Reshaping a nanobody against FlbD, swap by swap

The starting design is a nanobody that lays its CDR3 loop along a strand of FlbD, a flagellar protein from Bacillales.

Target sequence: MIRLTRLNRSEIVLNAVYIERIEAMPDTVVTLTTGRKVHVLEPVQTVIDSVSAYYRDINILPKLHDAPMEE

Starting binder: DVQLVESGGGSVQAGGSLRLSCAASGRTDGINYMAWFRQAPGKEREFVVAISRRDGRPSYADSVKGRFTISVDNAKDTVYLQMNSLKPEDTAVYYCAAIELDRRRETLTFYWGLGTQVTVSS

Modelled complex:
């Protein structure tokens, strides 16, 4: 489970296995497999890191941060 | 969009083997990782294995380490799951997932397949 903060400062708890997309628009938006969208206060990278921590054997985000940005 | 088609599911007796395939099609050049999840009746979907398409490094759930092996054929955009020493508790619908990390936009996307049934009889 991942604990996040809605824009109204209320807590929401999400099961990471049902997350379809995490993106900034401009606040962080989490889209669920049901199509539901949740807007949260945490920065997009914080939410991505939280999902990665939930999947402890998928340690893929540190490599993405280490890759050079293409221009 | 990305479409995923799983195949290779079926019924086997405990101790048996199955090989699952997941073929990806569509806009696949942005896919960084391929993964398998599974969902047993009455349980939540759970992670099984993922593999990086860049470097081929797999990550396995503890419950399948040593029994399951993931491999990838980048030329066909296909990932395989070799499942050996199968147990009744491995009975589940197995879902293929493609994971897109767009570094430029810091976007994480999961594309999900429809699933393939694996049944292991005691």
């Amino acid at each position: 489970m991942i604990r996040l903060t809605r824009l109204n400062r209320s807590e929401i708890v999400l099961n990471a296995v049902y997350i379809e997309r995490i993106e900034a628009m401009p606040d962080t938006v989490v889209t669920l497999t049901t199509g539901r969208k949740v807007h949260v206060l945490e920065p997009v990278q914080t939410v991505i890191d939280s999902v990665s921590a939930y999947y402890r054997d998928i340690n893929i985000l540190p490599k993405l941060h280490d890759a050079p940005m293409e221009e | 969009d990305v479409q995923l088609v799983e195949s290779g599911g079926g019924s086997v007796q405990a101790g048996g083997s199955l090989r699952l395939s997941c073929a990806a099609s569509g806009r696949t050049d942005g896919i960084n990782y391929m993964a398998w999840f599974r969902q047993a009746p009455g349980k939540e979907r759970e992670f099984v294995v993922a593999i990086s398409r860049r470097d081929g490094r797999p990550s396995y759930a503890d419950s399948v380490k040593g029994r399951f092996t993931i491999s990838v054929d980048n030329a066909k955009d296909t990932v395989y799951l070799q499942m050996n020493s199968l147990k009744p508790e491995d009975t589940a619908v197995y879902y293929c997932a493609a994971i897109e990390l767009d570094r430029r936009r810091e976007t994480l996307t999961f594309y999900w397949g429809l699933g393939t049934q694996v049944t292991v009889s005691s």

Numbering runs sequentially along each chain, not by an antibody scheme. The binder's L108 and F110 form backbone hydrogen bonds with target I22 and E20, and their side chains reach a target helix carrying I48, V51 and Y55. The binder's framework meets target Y18, T33 and Y55, while its CDR2 lies near target K63. All structures and binding effects here are computed, not measured.

In CDR3, binder T107 rests against target R21, and binder T109 grazes E20 and R21. Do T107->E and T109->Y together reduce affinity? Prediction: yes, sharply. No reliable pose emerges, so neither swap can be singled out, and the starting design remains the running best.

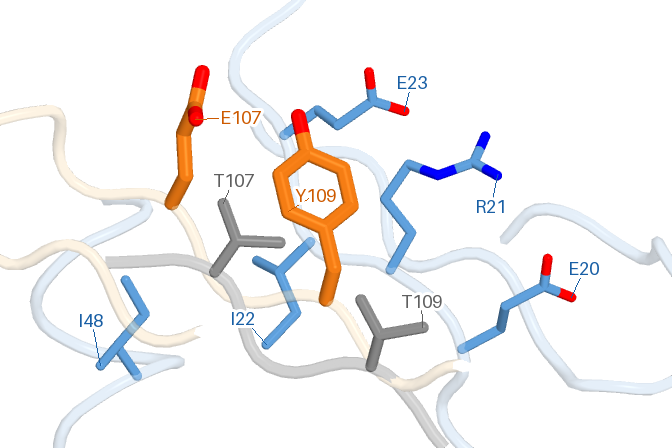
T107->E and T109->Y near target E20 to E23, with old side chains gray, new ones orange and target residues blue. Dashes in these pictures mark polar contacts in a single prediction; a bond that most other predictions lack is treated as absent in the text.

Binder R103, also in CDR3, hydrogen-bonds to the backbone of target H65 and A67. Would dropping R103->F from the panel mean missing a better binder? Prediction: no, binding declines steeply. The mutant finds no dependable pose, perhaps because phenylalanine cannot supply the hydrogen bonds this arrangement uses.

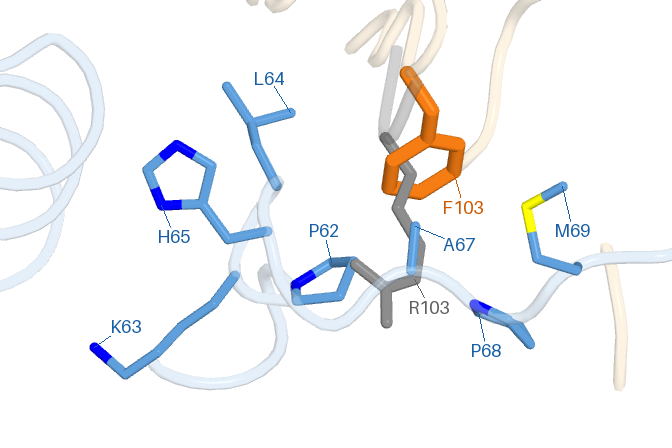
R103->F near target H65 and A67.

Binder F110 pairs its backbone with target E20 and sets its ring against Y55. Is the F110->V mutant worse at binding than the running best? Prediction: no, it is better, and it is carried forward. Valine keeps the backbone bond but leaves Y55. The pose shifts, binder L108 loses target V51, and binder R57 parts from the like-charged target K63. The smaller, strand-friendly side chain may let the nanobody settle more comfortably.

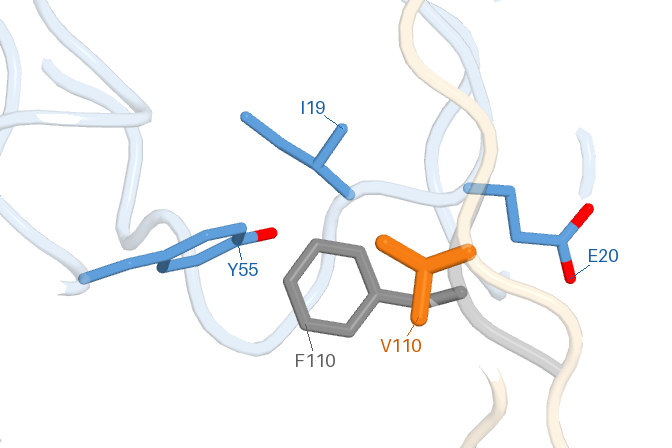
F110->V near target E20 and Y55.

Binder L101, in CDR3, only brushes target I48, and binder V110 holds E20 through its backbone. With L101->Y and V110->I, does binding drop? Prediction: yes, it drops, and the pair is discarded. Tyrosine hydrogen-bonds to target Q45 and meets I48 and H65, isoleucine reaches Y55, and binder L108 regains V51. These added contacts do not explain the loss.

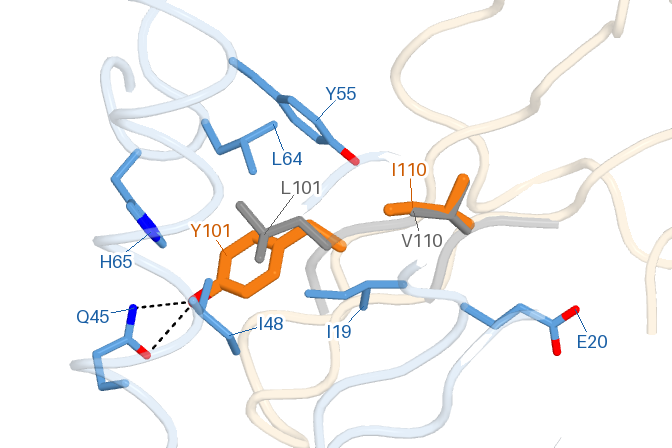
L101->Y and V110->I near target Q45, I48, Y55 and H65.

In CDR2, binder A50 touches target I60 and binder S59 touches N59. Binder L108 nestles among target I22, I48 and Y55, and binder T109 now hydrogen-bonds to R21. Would A50->S, S59->T, L108->S and T109->R improve the binder? Prediction: probably not; it looks far worse, with no trustworthy pose. Stripping leucine from a greasy patch and placing arginine beside arginine are both plausible causes.

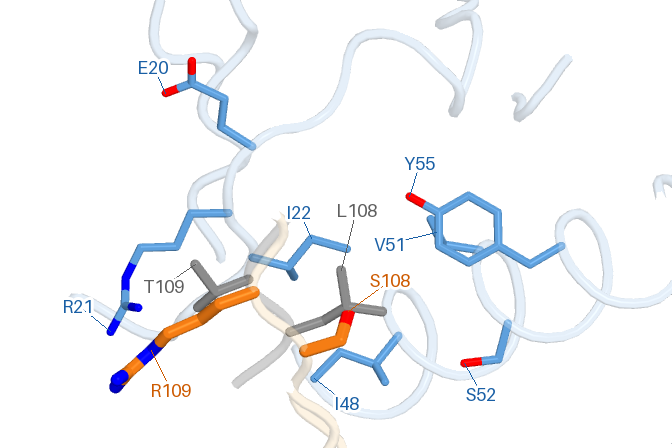
L108->S and T109->R, overlaid on the earlier pose, near target R21, I22 and I48.

Binder T107 lies across target R21 and E23. Does T107->I reduce affinity? Prediction: no, it leaves it about as is, and the running best keeps threonine. Isoleucine touches the same two residues, suggesting that the hydroxyl matters little here.

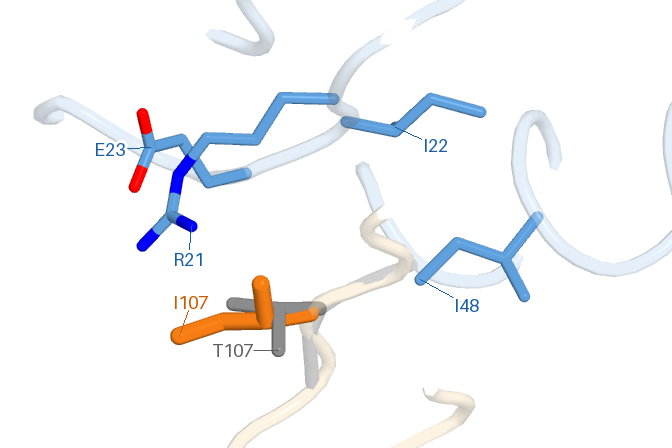
T107->I near target R21 and E23.

Binder Y33, in CDR1, leans on target L61 and P62. Binder S59 meets target N59, T109 bonds to R21, and V110 pairs with E20. Would skipping Y33->I, S59->T, T109->K and V110->I mean missing a better binder? Prediction: no, binding falls a long way. No convincing pose forms. The lost ring or a positive charge beside target R21 could be responsible.

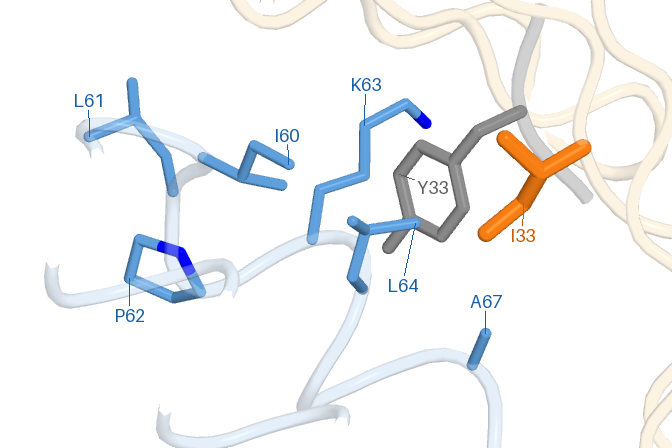
Y33->I near target L61 and P62.

Binder Y33 still covers target L61 and P62, while binder I99, in CDR3, hardly reaches I60. Is the mutant with Y33->V and I99->M worse than the running best? Prediction: yes, much worse. The pose moves, valine meets target I60 instead, and methionine contacts Y55 and I60. Tyrosine's broad ring may help seat this target loop, though the two swaps cannot be separated.

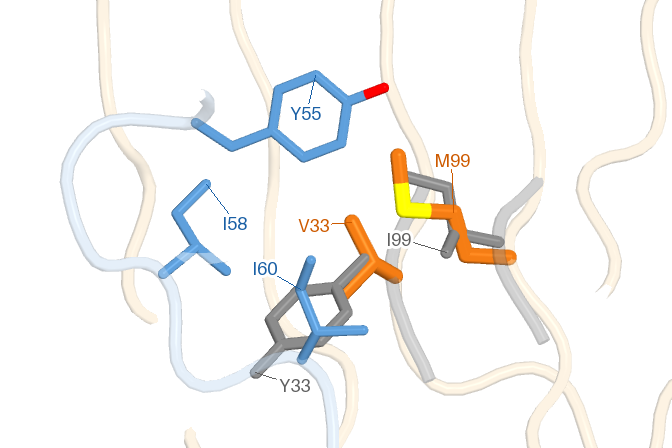
Y33->V and I99->M near target Y55 and I60, with the old binder overlaid on the new pose.

Binder Y33 sits on target L61 and P62, L101 skims I48, E106 touches V44, and L108 lies among I22, I48 and Y55. With Y33->R, L101->P, E106->A and L108->T, does binding drop? Prediction: yes, heavily, and no clear pose remains. Two hydrophobic contacts turn more polar and proline constrains CDR3, any of which might hurt.

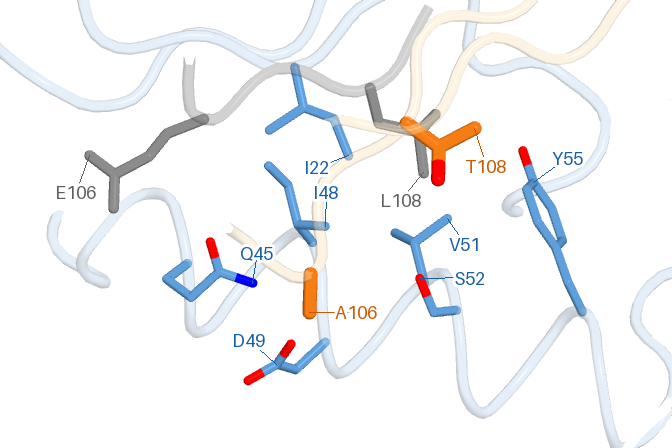
L108->T and E106->A, overlaid on the earlier pose, near target I22, Q45 and I48.

Binder R54, in CDR2, has no lasting target contact. Binder L101 and R103 now only graze target I48 and Q45, respectively, and E106 touches V44. Would R54->S, L101->F, R103->F and E106->R improve the binder? Prediction: probably, yes, and all four join the running best. F101 settles on target I48 and binder L108 regains V51, while S54 stays clear and F103 and R106 make only glancing contacts. Fuller hydrophobic packing may help, though no swap is isolated. R103->F may be tolerable now because the arginine had already lost its bonds to target H65 and A67.

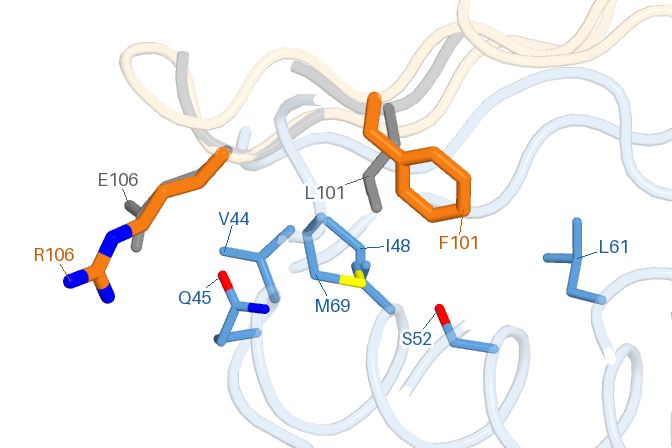
E106->R and L101->F near target V44, Q45 and I48.

Binder F103 just brushes target M69 and E70, and binder T107 spans R21 and E23. Do F103->N and T107->I reduce affinity? Prediction: no, they raise it, and both are kept. N103 has no stable target contact, I107 retains threonine's partners, and binder F101 gains target Y55. Replacing a little-used greasy ring may help, since T107->I alone changed little, though that was in an earlier design.

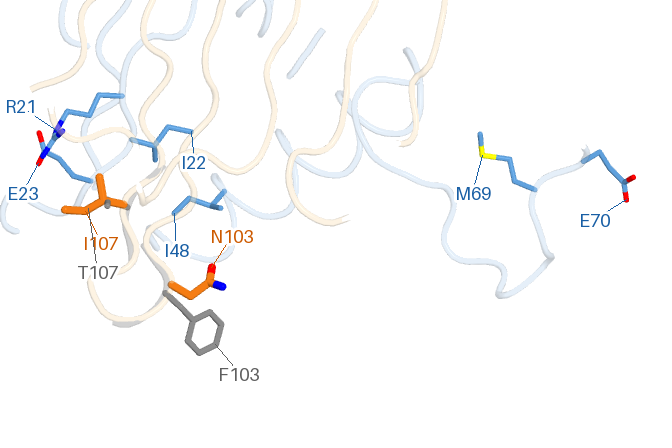
T107->I and F103->N near target R21, E23, M69 and E70.

Binder A50 abuts target I60, and binder I107 covers R21 and E23. Would leaving out A50->Y and I107->K mean missing a better binder? Prediction: no, binding declines severely. Lysine forms a salt bridge with target E23 but also nears the positive R21. Tyrosine meets target N59 instead of I60, and binder S59, F101 and L108 each lose a contact. Crowding or charge repulsion could outweigh the bridge.

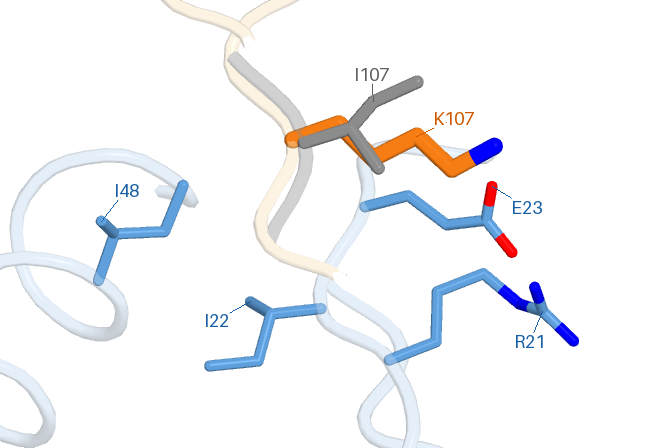
I107->K near target R21 and E23.

Binder F101 now contacts target I48, Y55 and L61, while binder L108 fits against I22, I48 and V51. Is the mutant with F101->R and L108->F worse than the running best? Prediction: yes, by a wide margin. Arginine bridges to target D49 and hydrogen-bonds to S52, but approaches the like-charged R56. F108 keeps leucine's partners and adds Y55. The polar bonds may be poor payment for F101's packing, or the new ring may be too bulky.

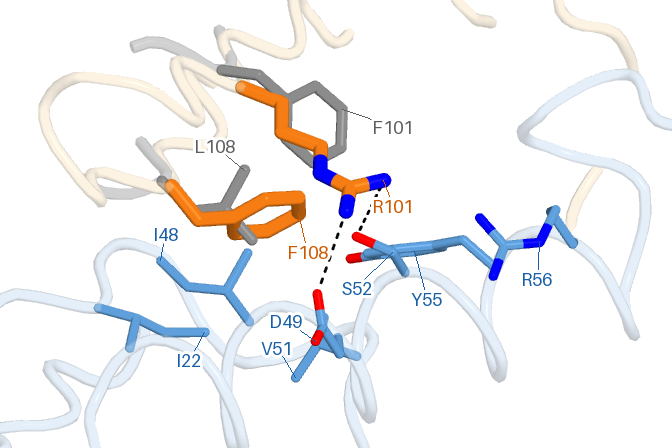
L108->F and F101->R near target I22, I48, D49, S52 and R56.

Binder L108 bonds to the backbone of target I22 and packs against I22, I48 and V51. With L108->I alone, does binding drop? Prediction: yes, dramatically. Isoleucine keeps all those contacts, yet binder F101 loses target I48. As the two side chains are isomers, shape is the likely issue: branching next to the backbone may disturb the neighboring packing.

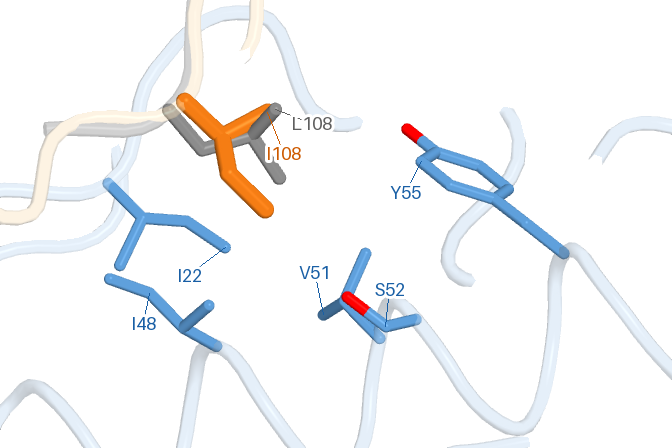
L108->I near target I22, I48 and V51.

Binder A50 rests on target I60, and L108 occupies its pocket between target strand and helix. Would A50->G and L108->M improve the binder? Prediction: probably not; it looks much worse. Glycine loses I60. Methionine keeps leucine's contacts and adds target Y55, which binder F101 gives up. Either the missing methyl group or the more flexible pocket residue could be to blame.

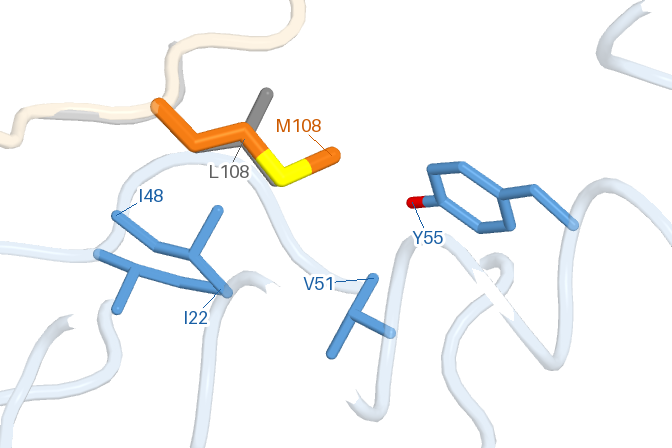
L108->M near target I22, V51 and Y55.

Binder L108 reaches from target I22 across to I48 and V51. Does L108->V reduce affinity? Prediction: yes, it plainly reduces it. Valine keeps the backbone bond but falls short of V51, and binder F101 again loses target I48. This fits a penalty for branching near the backbone, though the contacts do not explain why isoleucine fares worse still.

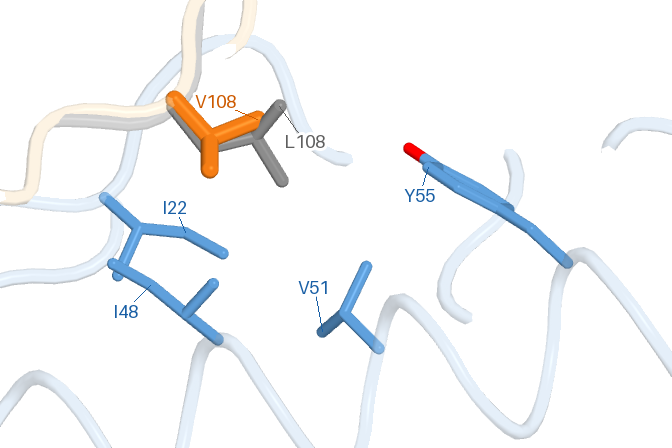
L108->V near target I22, I48 and V51.

Binder A50 touches target I60, and binder S59 hydrogen-bonds to the backbone of target N59. Would passing over A50->I and S59->A mean missing a better binder? Prediction: no, binding weakens greatly. Alanine loses the hydrogen bond and isoleucine only grazes target Y55. The pose shifts, taking binder Y33 off target L61 and P62 and binder F37 off I60. Extra bulk at position 50 may push this loop away.

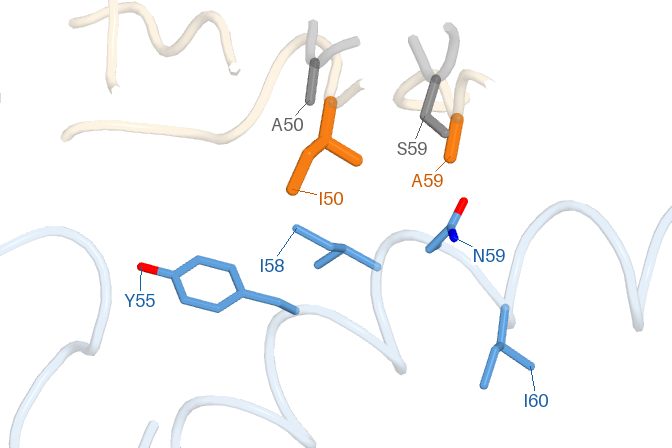
S59->A and A50->I near target Y55, N59 and I60.

Binder R57 makes no regular contact, S59 bonds to target N59, L108 fills its pocket beside I22, and T109 bonds to R21. Is the mutant with R57->K, S59->T, L108->G and T109->S worse than the running best? Prediction: yes, far worse, without a credible pose. The three conservative swaps cannot be cleared, but removing leucine's whole side chain is the likeliest cause.

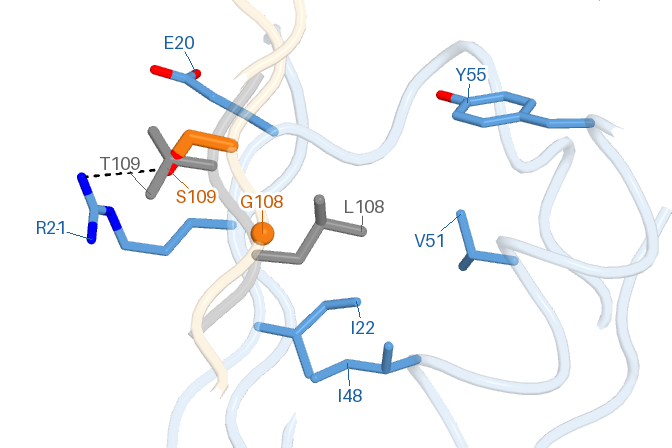
L108->G and T109->S, overlaid on the earlier pose, near target R21, I22 and V51.

Binder A50 lies against target I60, with binder S59 bonded to the N59 backbone. With A50->S and S59->R, does binding drop? Prediction: no, it climbs, and both are kept. Each new residue hydrogen-bonds to the backbone of target I60. Serine preserves the packing there, while arginine stretches along N59, L61 and P62. A firmer hold on this loop apparently outweighs lost contacts with target Y55 and V44, though the credit cannot be divided.

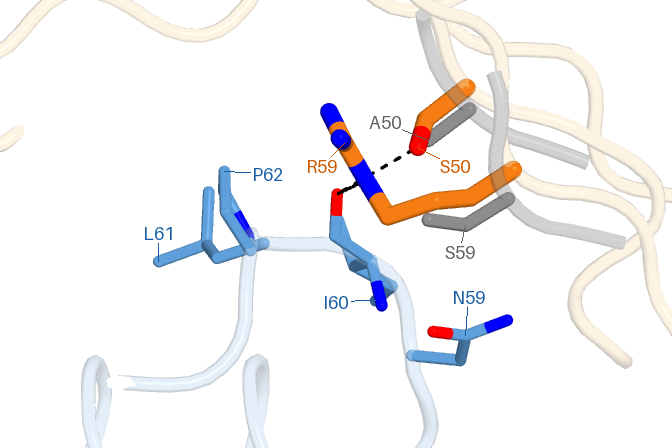
S59->R and A50->S near target N59, I60, L61 and P62.

That mutant is the best design overall, with a confidently modelled interface and far better predicted binding than the start. It carries A50->S, R54->S, S59->R, L101->F, R103->N, E106->R, T107->I and F110->V.

Final binder: DVQLVESGGGSVQAGGSLRLSCAASGRTDGINYMAWFRQAPGKEREFVVSISRSDGRPRYADSVKGRFTISVDNAKDTVYLQMNSLKPEDTAVYYCAAIEFDNRRRILTVYWGLGTQVTVSS

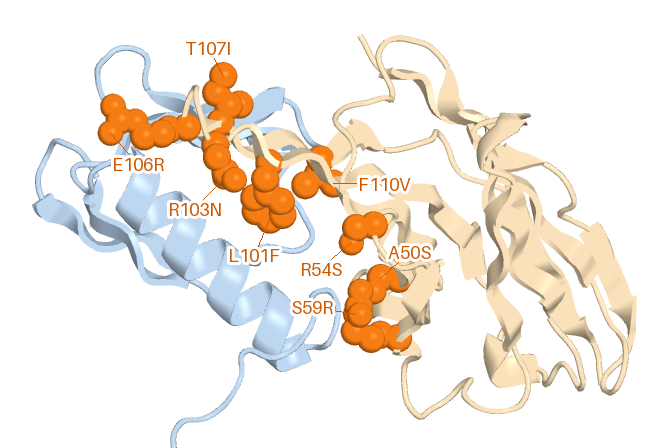
The final complex, with the target pale blue, the binder pale orange and changed side chains as orange spheres.

The predictions favor a binder that pairs its backbone with target E20 and I22 and puts leucine at position 108, against target I22, I48 and V51. Even isoleucine and valine fare worse there. Beside it they favor valine over phenylalanine at binder 110 and, less certainly, phenylalanine at 101 against target I48 and L61. Facing target R21, uncharged residues look safest: threonine or isoleucine at binder 107 and threonine at 109. Every mutant with a charge at either position fares far worse, although each carries other swaps too.

At the target loop from N59 to P62, the predictions favor tyrosine at binder 33, a small serine at 50 and a long arginine at 59, the latter two bonding to the target backbone. The binder's framework completes the interface around target Y18. The things to avoid appear to be bulk at position 50, reshaping the side chain at 108, and giving up hydrophobic packing for a salt bridge next to a like charge.